Side-chain swaps in a minibinder against a DNA methyltransferase

The target is methylated-DNA--[protein]-cysteine S-methyltransferase from Candidatus Vondammii sp. HM_W22.

Target sequence: MSYQAVIHSPIGPLGIITDGDKLYSIDFLPAGTKLQSATDAGTAQVTEELRNYFKHADWHFSLSLRPKGTAFQLSVWQQLRQIPIGEVRSYGQIAKALGTGPRAVGNACRNNPLPIVVPCHRVVAATGPGGYDGQTGGRNMEIKGWLLAHEGVNL

Starting binder: MLTKKQAKRLARRLVRRYAKAFPGASKEEAREYFERRFSEENLSRNKALHYVSTFLYDNLSDHEAFRKFLKEMYRLVDEEFSR

A model of the two together, with the target as the first chain:
């Protein structure tokens, strides 16, 4: 799939794919990736909301989402959407709410197609920030730390 | 975590390096930004990186300059935290 926009951000280039007016994926792209302006109104709205988020940590996304996943993954991602800005939950807390184990929650978080908007960065280990998998290792942890700091969470 | 003294030292280094790299930019605005934010006790690495990247994002319209200089400033941050 070609990205319909690639935008500059404080955490590097972000690739955006929409399906109609609904957000389908956000990808963290390598430094140096060529930027690409939105080509349609739905994608333009997504890019504007992301820029507003980077300018205003308390920004509330007003976006229609279409993440693709299993029923279990969708249930985890729905739990993530309920975590307010400035708050975190443990993998165990999410697991308990869904009647599953923390490893399964972690796997679903790693496969989140809509990072930032579906806030998997707000899920942490009981004894620290935990992992942020779905990208390469150390860089993904730096992105998680950045997003939490942006939202006023000091871990 | 950085002590308040370490954070202030890092702020001065960041301002000096920014002013050297971008002589047409306001050194005073950079100084005001970094001194205000790097004045807290127990400044975390993630918070320091967030402050640096936000400043550069807001003040460098050249995205290539942003990318290259961000790496450089992150290196200065990491040096301070490794002391």
């Amino acid at each position: 799939m070609s990205y319909q926009a690639v935008i500059h951000s404080p955490i590097g280039p972000l690739g955006i794919i929409t399906d109609g007016d609904k957000l389908y994926s956000i990808d963290f792209l390598p430094a140096g990736t060529k930027l690409q302006s939105a080509t349609d109104a739905g994608t333009a709205q997504v890019t504007e909301e992301l820029r507003n988020y980077f300018k205003h940590a308390d920004w509330h996304f007003s976006l229609s989402l279409r993440p693709k996943g299993t029923a279990f993954q969708l249930s985890v991602w729905q739990q993530l959407r309920q975590i307010p800005i400035g708050e975190v939950r443990s993998y165990g807390q999410i697991a308990k709410a869904l009647g599953t184990g923390p490893r399964a929650v972690g796997n679903a978080c790693r496969n989140n197609p809509l990072p930032i908007v579906v806030p998997c960065h707000r899920v942490v280990a009981a004894t620290g920030p935990g992992g942020y998998d779905g990208q390469t290792g150390g860089r993904n942890m730096e992105i998680k730390g950045w997003l939490l700091a942006h939202e006023g969470v000091n871990l | 975590m950085l002590t308040k003294k370490q954070a202030k030292r890092l702020a001065r280094r960041l301002v000096r390096r920014y002013a050297k790299a971008f002589p047409g930019a306001s050194k005073e605005e950079a100084r005001e930004y970094f001194e205000r934010r790097f004045s807290e006790e127990n400044l975390s690495r993630n918070k320091a990186l967030h402050y640096v990247s936000t400043f550069l994002y807001d003040n460098l319209s050249d995205h290539e300059a942003f990318r290259k200089f961000l790496k450089e400033m992150y290196r200065l941050v990491d040096e301070e935290f490794s002391r």

Every structure and binding outcome here is computed, and none is measured.

The first trial makes the swaps Lys47→Met, Asp58→Ala, Phe66→Trp and Leu70→Ala in the starting binder, our initial parent sequence. Lys47 grazes the target's Ala149, Asp58 forms a salt bridge with its Lys55, Phe66 rests on its His8 and Pro10, and Leu70 brushes Pro10. The predicted affinity trails far behind the parent's. No reliable bound structure emerges, and no single swap can be blamed.

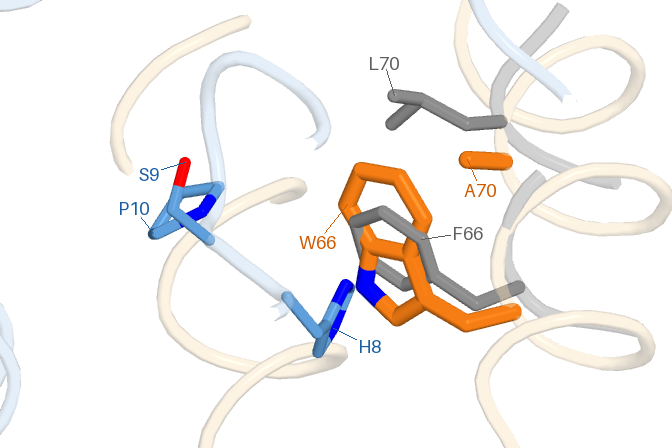
Phe66→Trp and Leu70→Ala near target His8 and Pro10, with old side chains gray, new ones orange and target residues blue. In every panel, a dashed line is a polar contact in that particular model; a bond that most other predictions lack is treated as absent in the text.

The next trial is Tyr57→Leu, on binder helix 3, where the ring lies against the target's His8, Ser9 and Pro10. The swap is predicted to leave a much poorer binder, with no dependable placement. Leucine probably cannot replace the broad, flat surface of an aromatic ring.

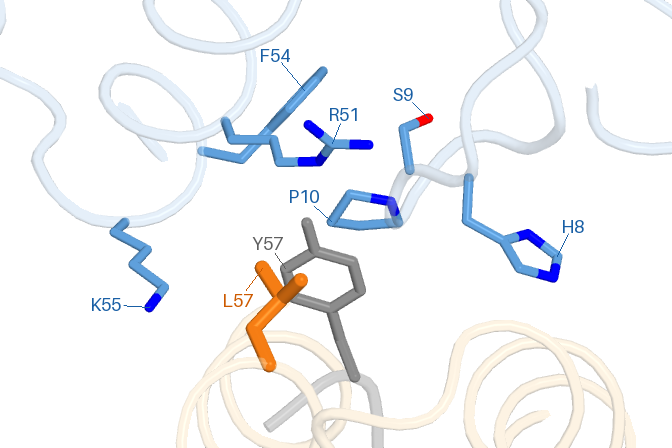
Tyr57→Leu beside target His8, Ser9 and Pro10.

Arg45→Leu replaces a helix 3 residue that forms a salt bridge with the target's Glu142. This variant's modelled binding greatly underperforms the parent's, and its docking is uncertain. Leucine offers the carboxylate no partner, suggesting that the charge pair anchors the binder.

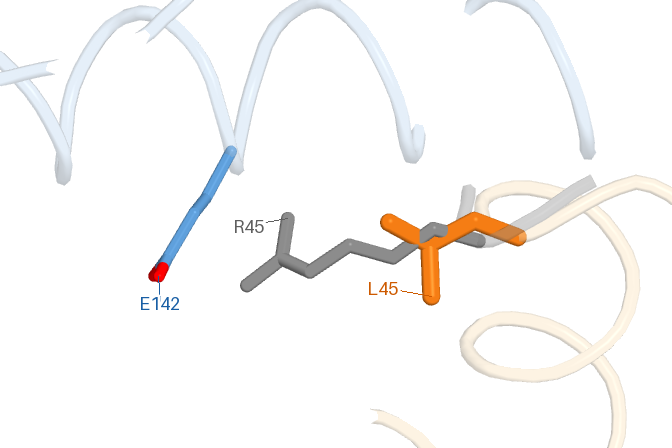
Arg45→Leu beside target Glu142.

Glu40→Gln, Asn46→Asp, His50→Glu and His63→Ala come together. Glu40 has no lasting target contact, and Asn46 sits on the target's Gly145. His50 nestles against target Trp146, Ala149 and His150, hydrogen-bonding to the last, while His63 meets target His8 and Leu35. The predicted grip loosens sharply, leaving no trustworthy complex. Placing carboxylates against a largely uncharged helix face may be costly, but so may losing the ring at 63.

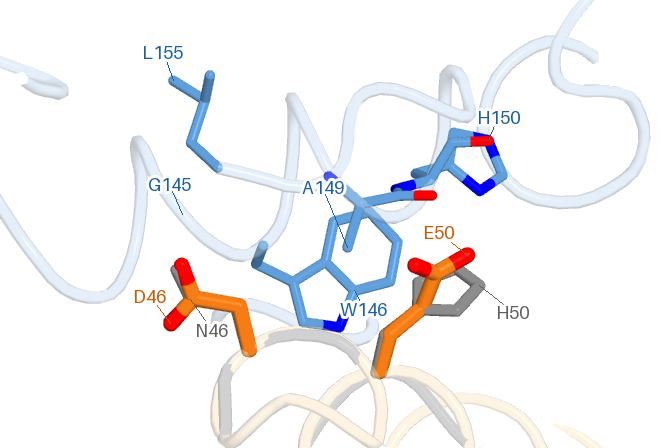
His50→Glu and Asn46→Asp overlaid on the parent's pose, near target Gly145, Trp146, Ala149 and His150.

His63→Phe changes the helix 4 ring that touches the target's His8 and Leu35. The expected affinity falls far below the parent's, and the binder finds no clear position. Being aromatic seems insufficient here: the site may need histidine's smaller size or its polar nitrogens.

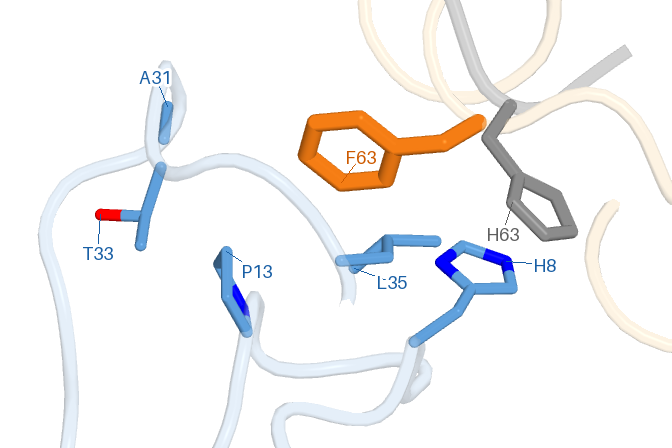
His63→Phe among target His8, Pro13 and Leu35.

Phe66→Tyr adds a hydroxyl to another helix 4 ring, the one resting on the target's His8 and Pro10. Against the parent sequence, it is predicted to give a better binder. Tyrosine keeps that packing and adds a hydrogen bond to the Pro10 backbone, probably by reaching its carbonyl oxygen. This variant becomes the parent sequence.

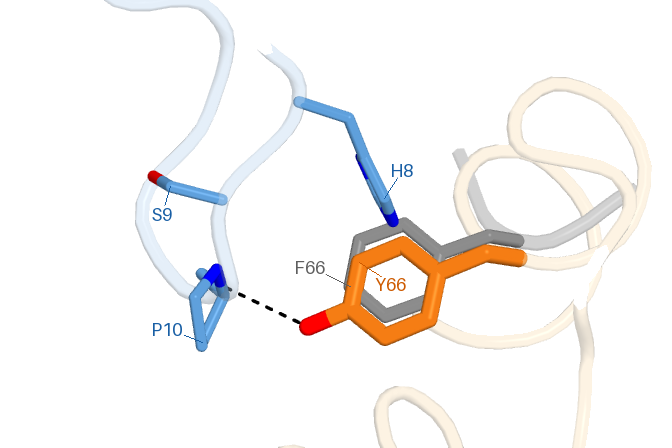
Phe66→Tyr beside target His8, Ser9 and Pro10.

The following trial combines Ser53→Val, Tyr57→Phe, His63→Leu and Tyr74→Gln. Ser53 hydrogen-bonds to the target's Trp146, which Tyr74 only skims. Tyr57 covers target His8 to Pro10, and His63 touches His8 and Leu35. Computed binding falls well short of the parent's, with no credible arrangement of the chains. Losing the polar groups at 53 and 63 is a plausible but unproven cause.

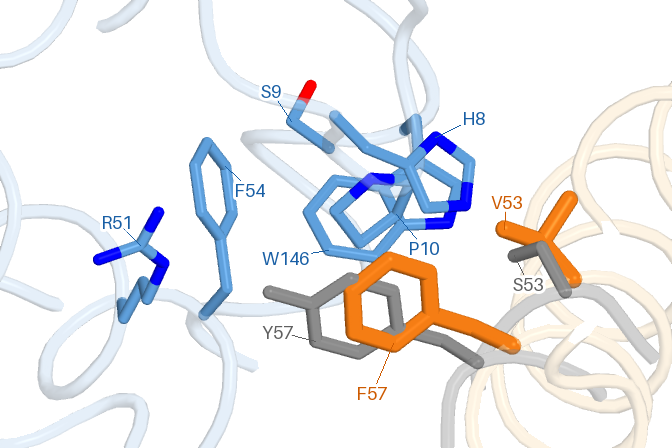
Tyr57→Phe and Ser53→Val near target His8, Pro10 and Trp146.

Next come Asn46→Gln, Lys47→Asn, Ser53→Met and Arg67→Gln. On the target, Asn46 contacts Gly145, Lys47 grazes Ala149 and Asn154, Ser53 bonds to Trp146, and Arg67 leans on Ala31. The modelled grip loosens, although the binder still docks. Gln46 adds packing on target Ala149 and a hydrogen bond to the Val153 backbone, Asn47 bonds to Asn154, Met53 lies against Ile11 and Trp146, and Gln67 stays on Ala31. The binder's His63 also gains Pro13 packing and hydrogen bonds to His8 and the Ala31 backbone. These gains do not explain the decline, though the lost Ser53 bond might contribute.

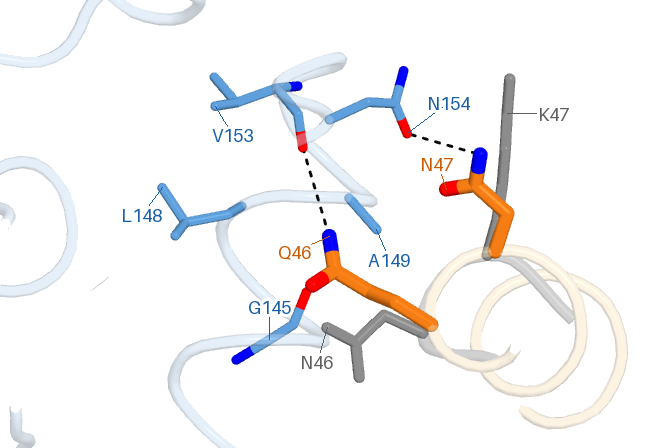
Asn46→Gln and Lys47→Asn near target Gly145, Ala149, Val153 and Asn154.

Another trial groups Lys47→Arg, His50→Leu, Thr54→Ala and Leu70→Asp. His50 packs and hydrogen-bonds in the target's Trp146, Ala149 and His150 patch. The others touch the target lightly: Lys47 at Ala149 and Asn154, Thr54 at Trp146, and Leu70 at Pro10. The predicted affinity trails the parent's badly, and no convincing complex forms. Losing His50 is a natural suspect, as is putting a charge near the nonpolar Pro10 ring.

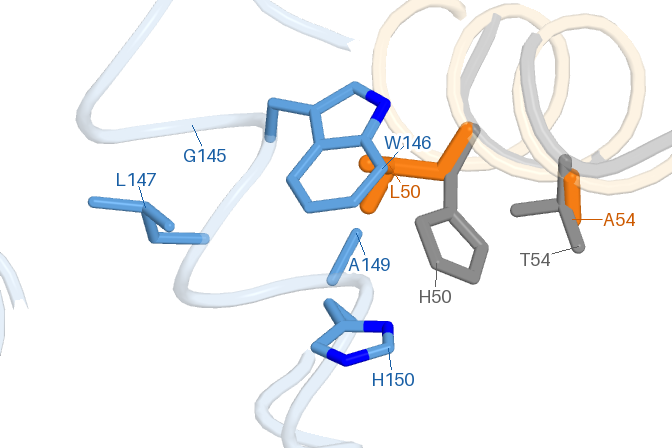
His50→Leu and Thr54→Ala overlaid on the parent's pose, near target Trp146, Ala149 and His150.

Ser44→Asn alters a binder loop residue with no persistent target contact in the current parent. Binding is predicted to be essentially unchanged. Asparagine just reaches the target's Asn154 and Leu155, apparently too lightly to matter, and the parent stays as it is.

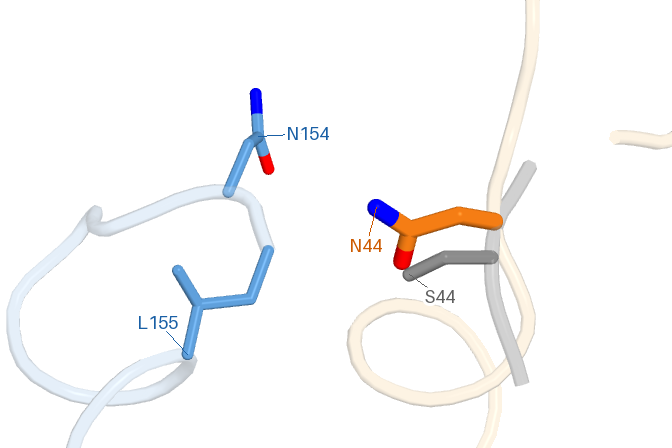
Ser44→Asn beside target Asn154 and Leu155.

Arg67→Glu reverses the charge of a helix 4 residue leaning on the target's Ala31. The variant's computed binding outperforms the parent's. Glutamate retains that contact and hydrogen-bonds to the backbone of target Gly32. A carboxylate can accept a bond from a backbone NH, as arginine's side chain cannot, which likely explains the gain. The swap joins the parent sequence.

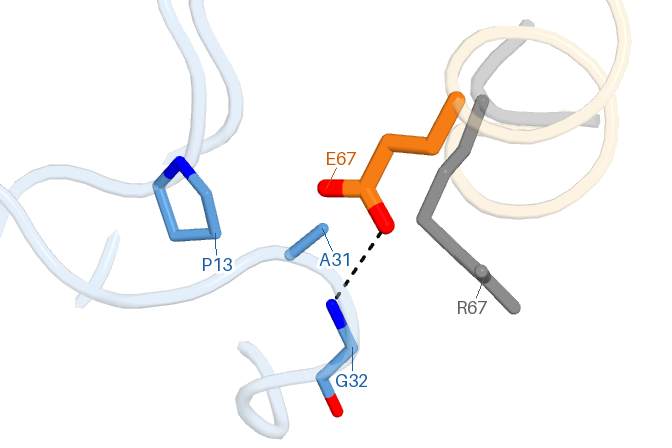
Arg67→Glu beside target Pro13, Ala31 and Gly32.

The binder is next altered by Glu41→Lys, Ser44→Asn, Leu49→Val and Tyr57→Phe. Glu41 and Leu49 have no regular hold on the target, Ser44 now grazes its Asn154, and Tyr57 covers its His8 to Pro10. The predicted grip tightens, and all four swaps are carried forward. Lys41 remains out of steady contact, Asn44 brushes target Asn154 and Leu155, Val49 skims Trp146, and Phe57 keeps the tyrosine's packing. These small differences do not explain the gain or single out a swap, but the hydroxyl at 57 appears dispensable.

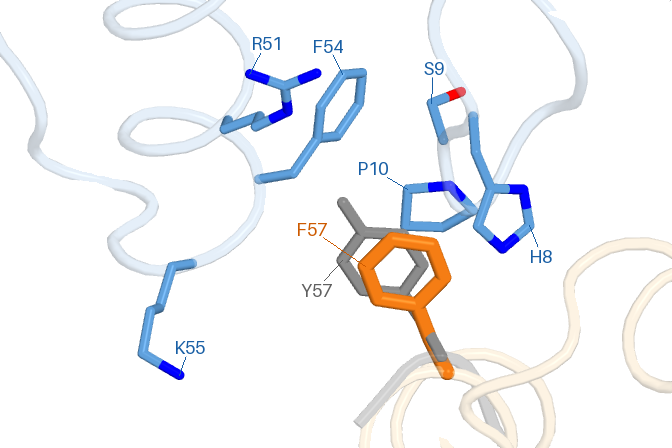
Tyr57→Phe beside target His8, Ser9 and Pro10.

Lys47→Gln changes a helix 3 residue that now rests against the target's Asn154. Its expected affinity roughly equals the parent's, so Lys47 stays. Glutamine keeps the contact and adds a hydrogen bond to Asn154, which perhaps merely replaces one made with water.

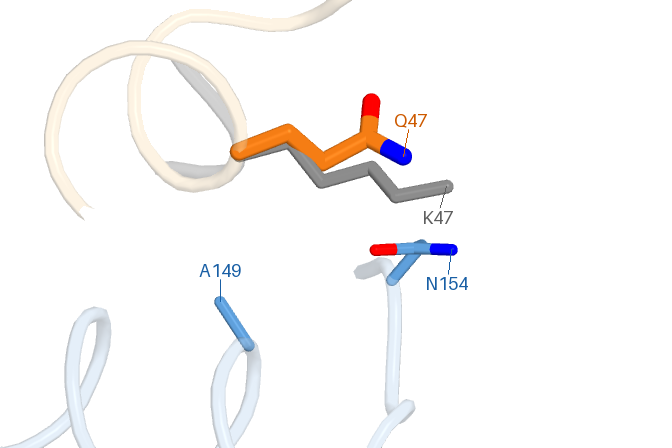
Lys47→Gln beside target Ala149 and Asn154.

Lys47→Glu, Phe57→Ile, His63→Phe and Tyr74→Met follow. On the target, Lys47 meets Asn154, Phe57 covers His8 to Pro10, His63 touches His8 and Leu35, and Tyr74 now lies against Glu142. The set is predicted to make a far poorer binder, whose position is unresolved. This fits earlier trials, in which Phe63 and an aliphatic residue at 57 were each damaging alone.

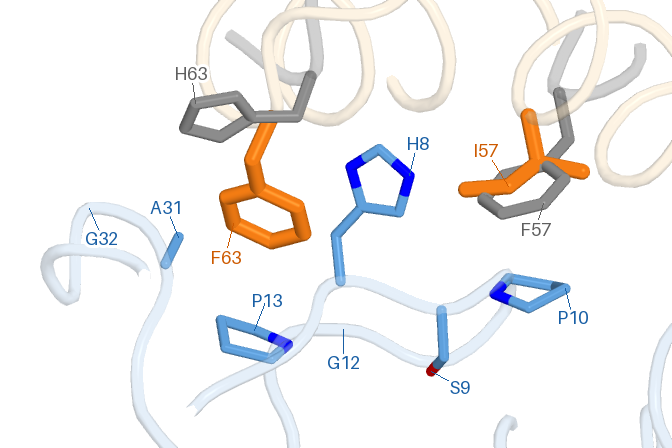
His63→Phe and Phe57→Ile near target His8, Pro10 and Pro13.

A further trial makes Arg45→Leu, Lys47→Arg, His50→Phe and Tyr74→Phe. Arg45 pairs with the target's Glu142, which Tyr74 also contacts. Lys47 meets target Asn154, and His50 occupies the Trp146, Ala149 and His150 patch. Modelled binding is far weaker than the parent's, with no settled docking. Arg45→Leu did as much alone, so little can be inferred about the other swaps.

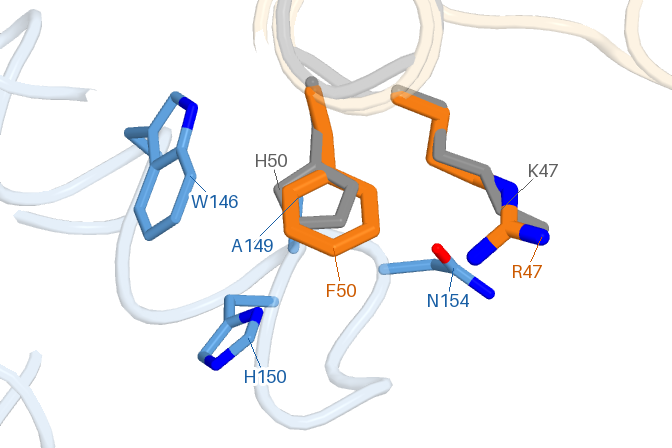
His50→Phe and Lys47→Arg overlaid on the parent's pose, near target Trp146, His150 and Asn154.

Arg45→Gln, Lys47→Arg, Tyr66→Phe and Glu67→Leu are applied together. Arg45 and Lys47 engage the target's Glu142 and Asn154, while Tyr66 and Glu67 bond to its backbone at Pro10 and Gly32. The computed grip slackens greatly, and the complex cannot be modelled with confidence. The new side chains can make neither the salt bridge nor those backbone bonds, and the losses probably add up.

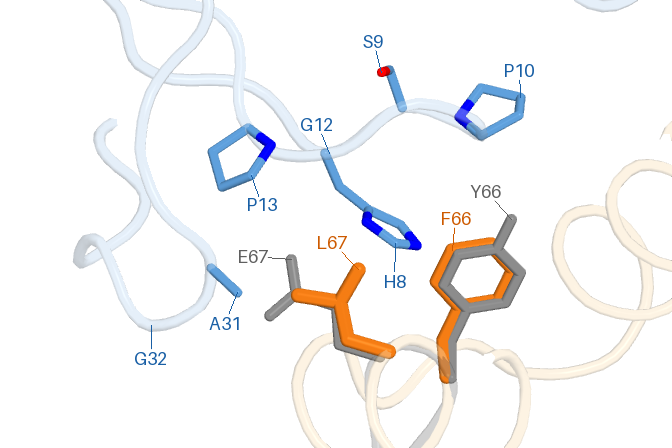
Tyr66→Phe and Glu67→Leu near target His8, Pro10, Ala31 and Gly32.

Ser53→Trp replaces the small helix 3 residue that hydrogen-bonds to the target's Trp146. The predicted affinity drops far below the parent's, with no believable bound structure. The binder still docked with flexible methionine here, so the rigid bulk of tryptophan is a likelier cause than the lost bond alone.

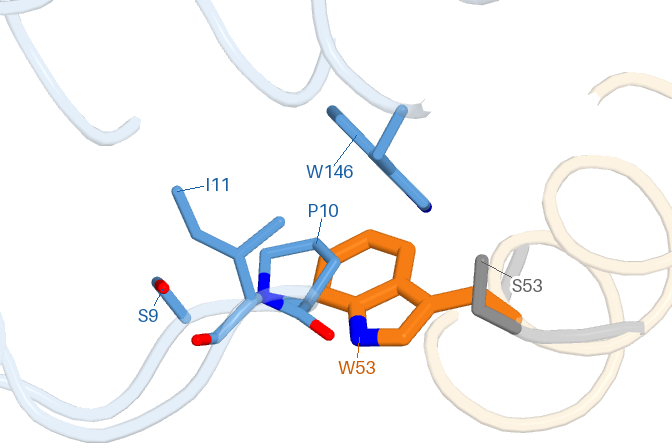
Ser53→Trp overlaid on the parent's pose, near target Pro10, Ile11 and Trp146.

The best design overall carries Glu41→Lys, Ser44→Asn, Leu49→Val, Tyr57→Phe, Phe66→Tyr and Arg67→Glu. It is predicted to bind far better than the starting binder, through a confidently modelled interface.

Final binder: MLTKKQAKRLARRLVRRYAKAFPGASKEEAREYFERRFSEKNLNRNKAVHYVSTFLFDNLSDHEAYEKFLKEMYRLVDEEFSR

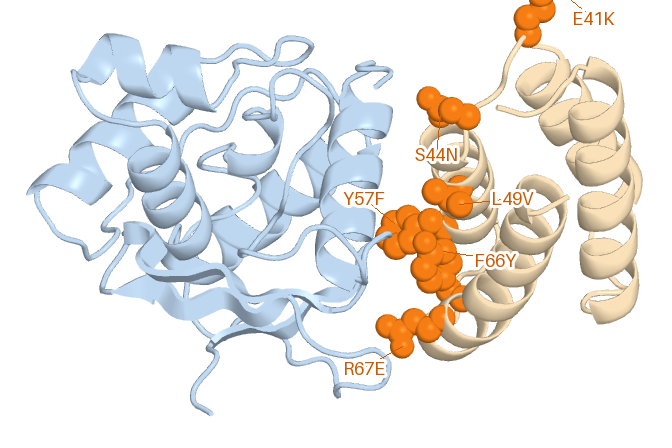
The final complex, with the target pale blue, the binder pale orange and side chains that differ from the start as orange spheres.

The predictions favor a binder that spans two target surfaces. Along the helix running through target Glu142 to His150, they favor arginine at binder position 45 for the salt bridge and a small hydrogen-bonding serine at 53 beside Trp146. His50 also looks worth keeping, although it was only ever replaced alongside other residues. Around target His8 and Pro10, they favor an aromatic ring at 57, histidine at 63 and tyrosine at 66, with glutamate at 67 reaching the Gly32 backbone. The clearest predicted gains come from keeping existing packing while adding a hydrogen bond to the target's backbone, whereas extra contact with Asn154 from 44 or 47 makes little difference by itself. The swaps to avoid, on these predictions, are those that remove the charge at 45, crowd 53, take away the ring at 57 or put phenylalanine at 63.